Client: My target is a killer toxin-like beta/gamma crystallin domain protein from Sordariomycetes fungi: MVRITAASVLAVAATYLQSVSAIKEIDLFSCFGDTQVGINKYFSLGTRAPTDSRVIFRCWADAGETNIDVGNVVTYNSGNNAGFLEYEPGDGWLYRHNFGKNVWNNTRNGKGWGAVVKIHIN

My starting nanobody is: QVQLVESGGGLVQAGGSLRLSCAASGRTFSIVAMGWFRQAPGKEREFVAAIVVFIPYTYYADSVKGRFTISRDNAKNTVYLQMNSLKPEDTAVYYCAAIDVTEVGDGFVVKIYWGQGTQVTVSS

How does it sit?

Consultant: Its framework and CDR3 surround target F29, with binder I99 also reaching L28 and F32. CDR1 hydrogen-bonds to target R54, CDR2 covers target I56, and binder E103 forms a salt bridge with target R48. Numbering is sequential along each chain, not an antibody scheme. All structures and binding effects here come from computation, not measurement.

Client: Is this binder improved by I31V and Y57R?

Consultant: It appears so in the predictions, and both enter the parent sequence, our running best. Binder position 31 loses its backbone hydrogen bond to target R54, while R57 in CDR2 settles against target R58 despite their like charges. These contacts don't readily explain the gain.

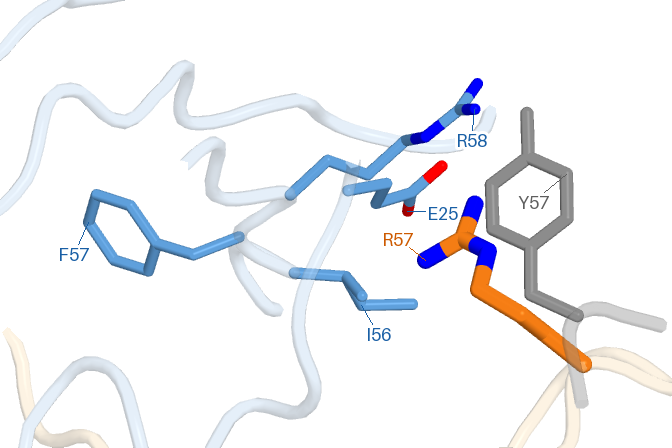
Y57R near target E25, I56, F57 and R58, with the old side chain gray, the new orange and the target blue. The close-ups each come from a single predicted structure, whose polar contacts are dashed; the text counts only contacts that most of the models share.

Client: Are Y59K and E103A neutral for binding?

Consultant: No, they're predicted to be very detrimental, leaving no reliable pose. In the parent, Y59 lies along target E25, I26 and D27, and E103 pairs with target R48. Either loss could be responsible.

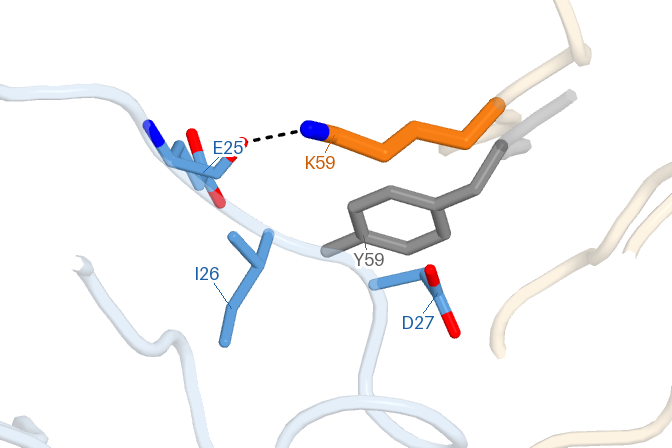
Y59K beside target E25, I26 and D27.

Client: Do A50G and I112A disrupt association with the target?

Consultant: Yes, predicted association is badly disrupted. Binder A50 and I112 both rest against target F29. Glycine hardly reaches it, and A112 loses both F29 and Q36. Trimming both probably leaves that ring poorly enclosed.

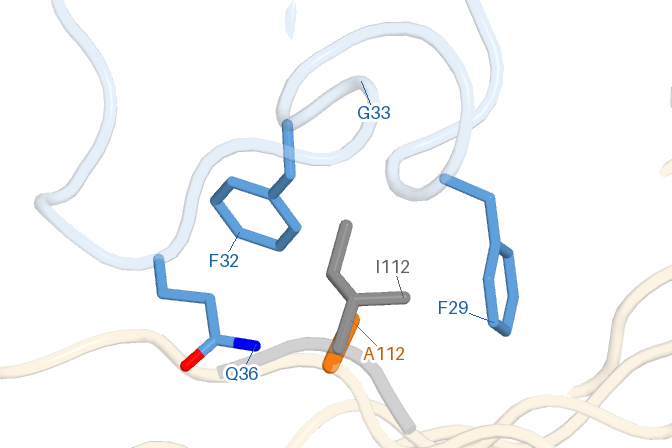
I112A with target F29, F32, G33 and Q36.

Client: With A97M and V101A, would the binder hold on more firmly?

Consultant: No, far less firmly in the model, which finds no convincing placement. In CDR3, A97 touches target F29 and V101 touches target F57. Methionine may crowd the first while alanine abandons the second.

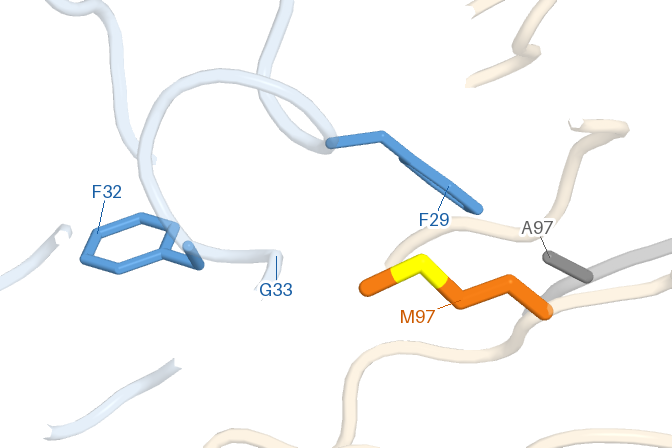
A97M near target F29, F32 and G33.

Client: Do F29S and I99M improve the binder?

Consultant: It appears so computationally, and both join the parent sequence. Binder position 29 gives up its backbone bond to target R54. M99 keeps isoleucine's partners, target L28, F29 and F32, while binder A33 and Y59 gain contacts in that patch. Flexible methionine may allow closer seating, though neither change is isolated.

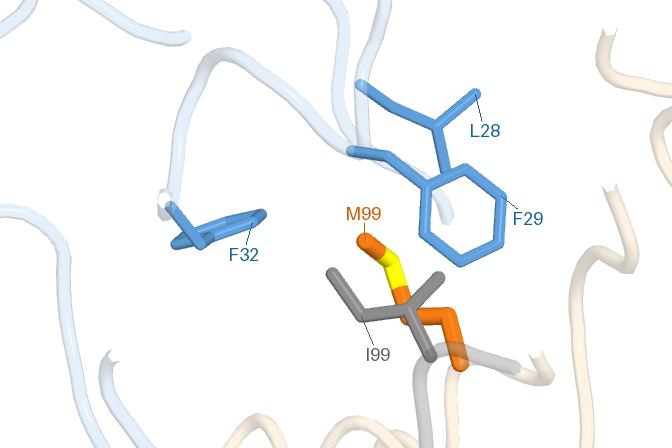
I99M against target L28, F29 and F32.

Client: Are V31D and A33F neutral?

Consultant: No, they're highly detrimental to predicted binding. Binder V31, bonded through its backbone to target R54 in this parent, loses that link as aspartate. F33 adds target D27 to alanine's L28 and F29, but binder F54 loses target D52 and I56. The ring may wedge the surfaces apart.

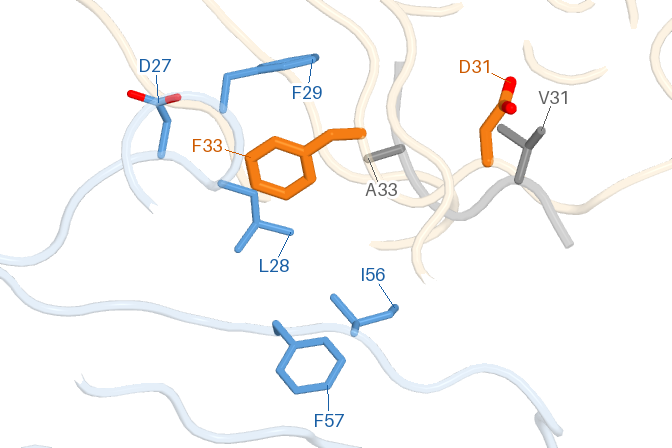
A33F and V31D with target D27, L28, F29, I56 and F57.

Client: Does M34R disrupt association?

Consultant: No, modelled association is essentially unaffected, so the parent stays. Both side chains at this CDR1 position only graze target F29.

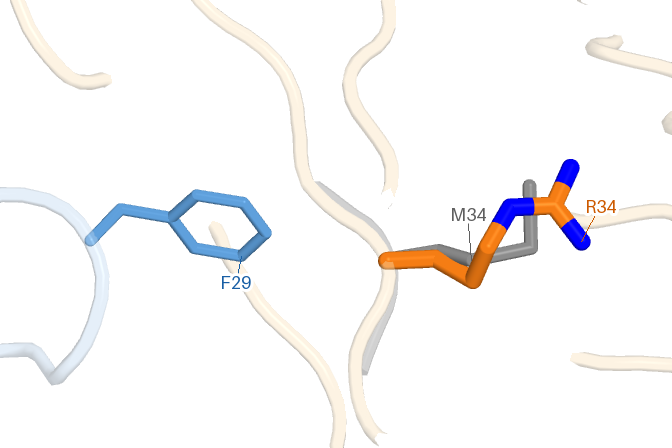
M34R near target F29.

Client: Would A97K and F108Y give a firmer hold?

Consultant: No, a weaker one is expected. Binder K97 keeps target F29, adding a hydrogen bond to G33's backbone and a salt bridge to D34. Binder Y108 hydrogen-bonds to target R48 but leaves F57. The new bonds may not repay the cost of crowding a charge beside a hydrophobic ring.

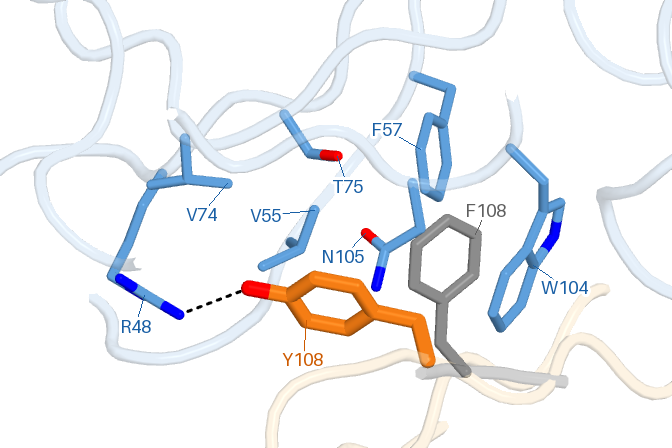
F108Y among target R48, V55, F57, V74, T75 and N105.

Client: Is the binder improved by V31P and D106F?

Consultant: It appears not; predicted binding hardly changes. Proline loses the bond to target R54, but binder S30 makes one instead. Binder position 106 keeps its hydrogen bond to target N105, which uses the backbone and so needs no particular side chain.

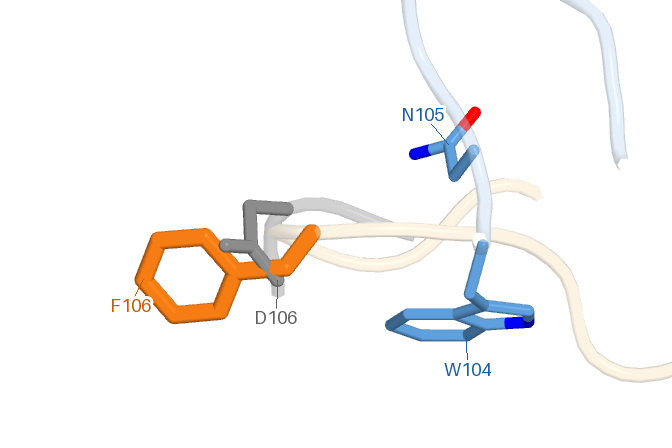
D106F beside target W104 and N105.

Client: Are M99I and D106E neutral?

Consultant: No, they're detrimental in the model. Binder I99 loses target F32, binder A33 loses target L28 and F29, and E106 drops the bond to target N105. This partly reverses the contacts gained with methionine, hinting that M99 matters, though D106E may contribute.

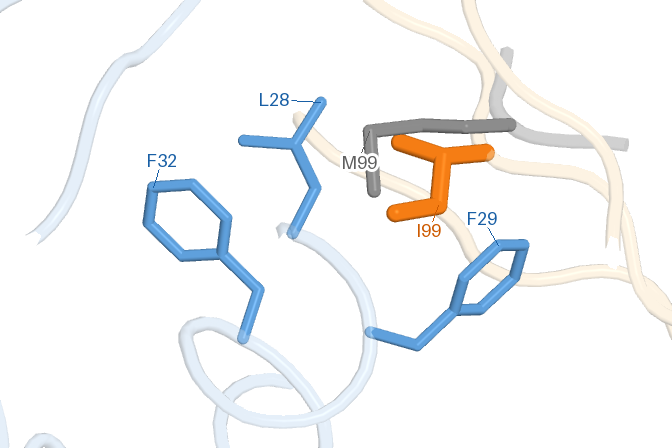
M99I against target L28, F29 and F32.

Client: Does K111R disrupt association?

Consultant: No, predicted association is unaffected. This CDR3 position keeps its positive charge and makes no lasting target contact either way.

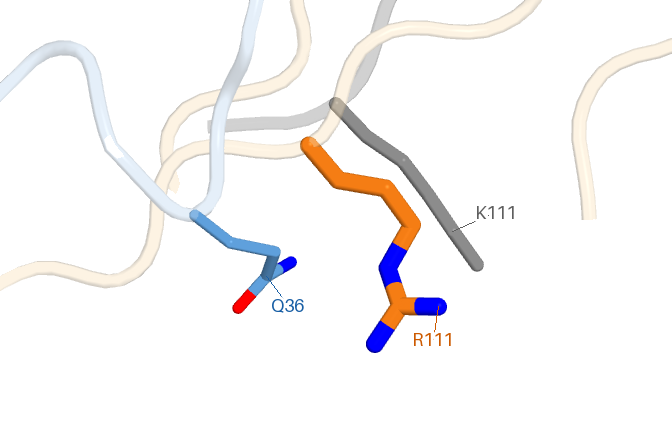
K111R near target Q36.

Client: Would the binder grip more firmly with R57W and V110L?

Consultant: No, about as firmly as before, by prediction. Binder W57 removes the like-charge pairing with target R58 and adds T47 and I56. Binder L110 extends from target F32 to F57 and W104. More contact brings no evident gain, so neither is kept.

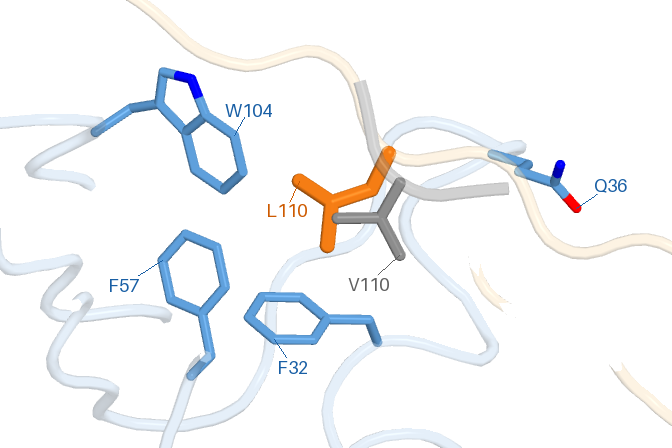
V110L with target F32, Q36, F57 and W104.

Client: Does V31Y improve the binder?

Consultant: It appears not; computed binding is much the same. Tyrosine retains valine's backbone bond to target R54, and binder S29 adds another. This contact seems largely indifferent to side-chain size.

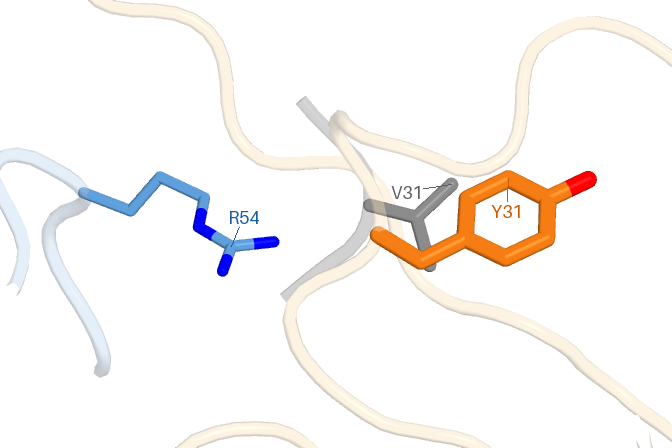
V31Y beside target R54.

Client: Is A33L a neutral change?

Consultant: No, it's severely detrimental to predicted binding. Leucine touches target L28 and F29 as alanine does, but binder Y59 loses L28. This single change, echoing the step with A33F, suggests there is room here only for a small residue.

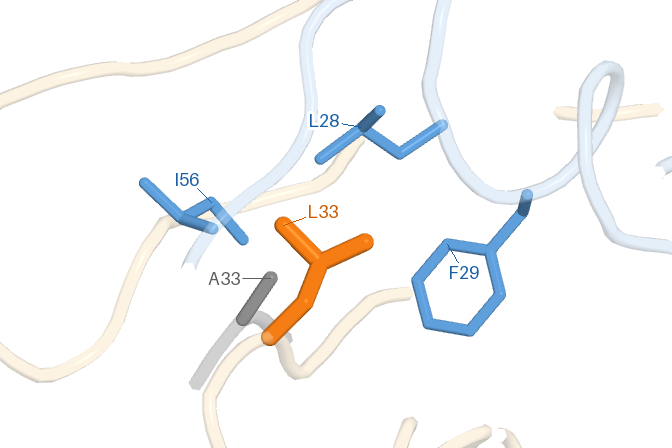
A33L against target L28, F29 and I56.

Client: Do M34I and F108Y disrupt association?

Consultant: No, it's about unchanged in the model. Binder I34 still only brushes target F29. Y108 again bonds to target R48, now keeping F57. Since tyrosine is tolerated here, A97K looks the likelier cause of the earlier decline.

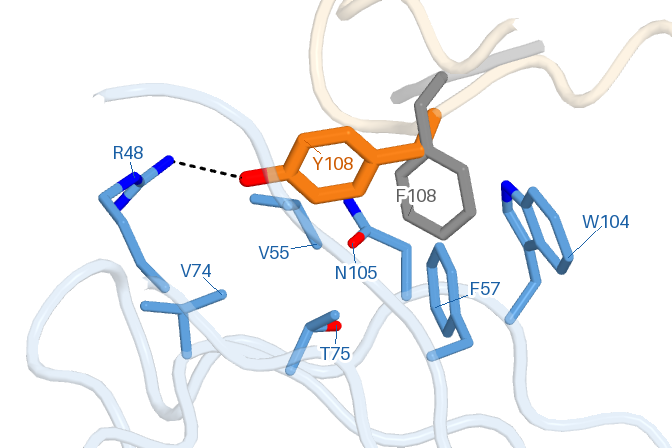
F108Y with target R48, V55, F57, T75 and N105.

Client: Would Y59P and V109A make the hold firmer?

Consultant: No, it's predicted to be about as firm. Binder P59 largely withdraws from target D27 and L28, and A109 loses a faint touch on target Q36. New CDR2 contacts with target V55 and F57 may compensate. Tyrosine thus seems dispensable, so the earlier collapse more likely reflects the lysine or E103A.

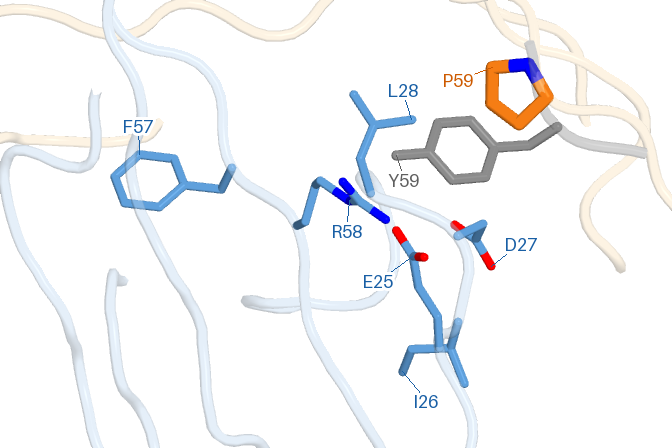
Y59P near target E25, I26, D27 and L28.

Client: Is the binder improved by D100E?

Consultant: It appears so in the predictions, and E100 enters the parent sequence. Neither acid at this CDR3 position contacts the target steadily, so the contacts offer no explanation.

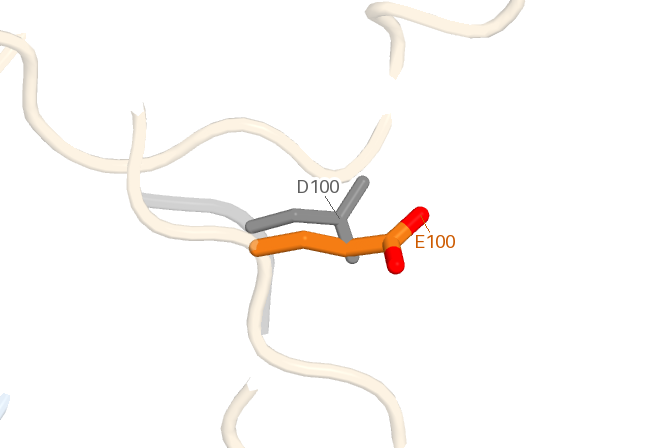
D100E, with no target residue close enough to draw.

Client: Are I55E and K111T neutral?

Consultant: Yes, predicted to be neutral, and not kept. Binder position 55 loses light touches on target A49 and I56, while T111 just reaches target Q36. Both seem peripheral.

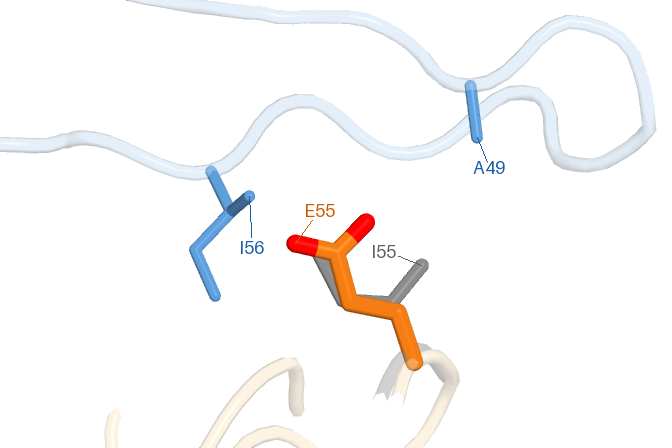
I55E near target A49 and I56.

Client: Which design comes out best?

Consultant: The one carrying F29S, I31V, Y57R, I99M and D100E, predicted to bind far better than the start, with a confidently modelled interface: QVQLVESGGGLVQAGGSLRLSCAASGRTSSVVAMGWFRQAPGKEREFVAAIVVFIPRTYYADSVKGRFTISRDNAKNTVYLQMNSLKPEDTAVYYCAAMEVTEVGDGFVVKIYWGQGTQVTVSS

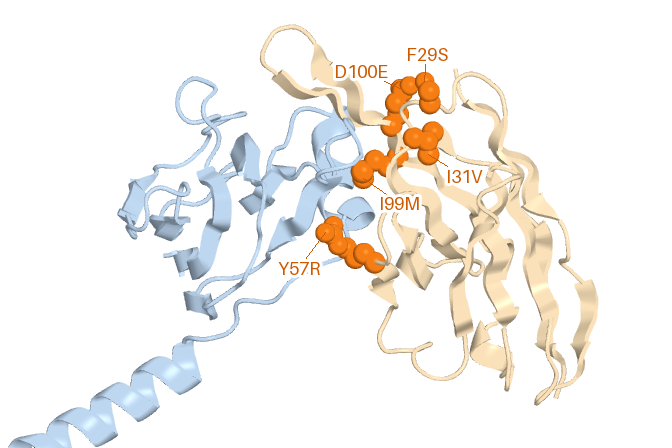
The final complex, target pale blue and binder pale orange, with changed side chains as orange spheres.

Client: What does this target want from a binder?

Consultant: The predictions favor a snug hydrophobic enclosure for target L28, F29 and F32: alanine at binder 33, probably also at 50 and 97, with F37, I112 and flexible M99 around them. Binder V52 and F54 cover target I56, while V101, F108 and V110 meet target F57. Keep the acidic E103 facing target R48, and E100, whose benefit is unexplained. CDR1 meets target R54 largely through its backbone and accepts varied side chains.

Avoid bulk at binder 33, the clearest lesson. On evidence from paired changes, also avoid long side chains at 97, trimming 50 and 112 together, and combining Y59K with E103A. Extra contacts alone don't assure better predicted binding.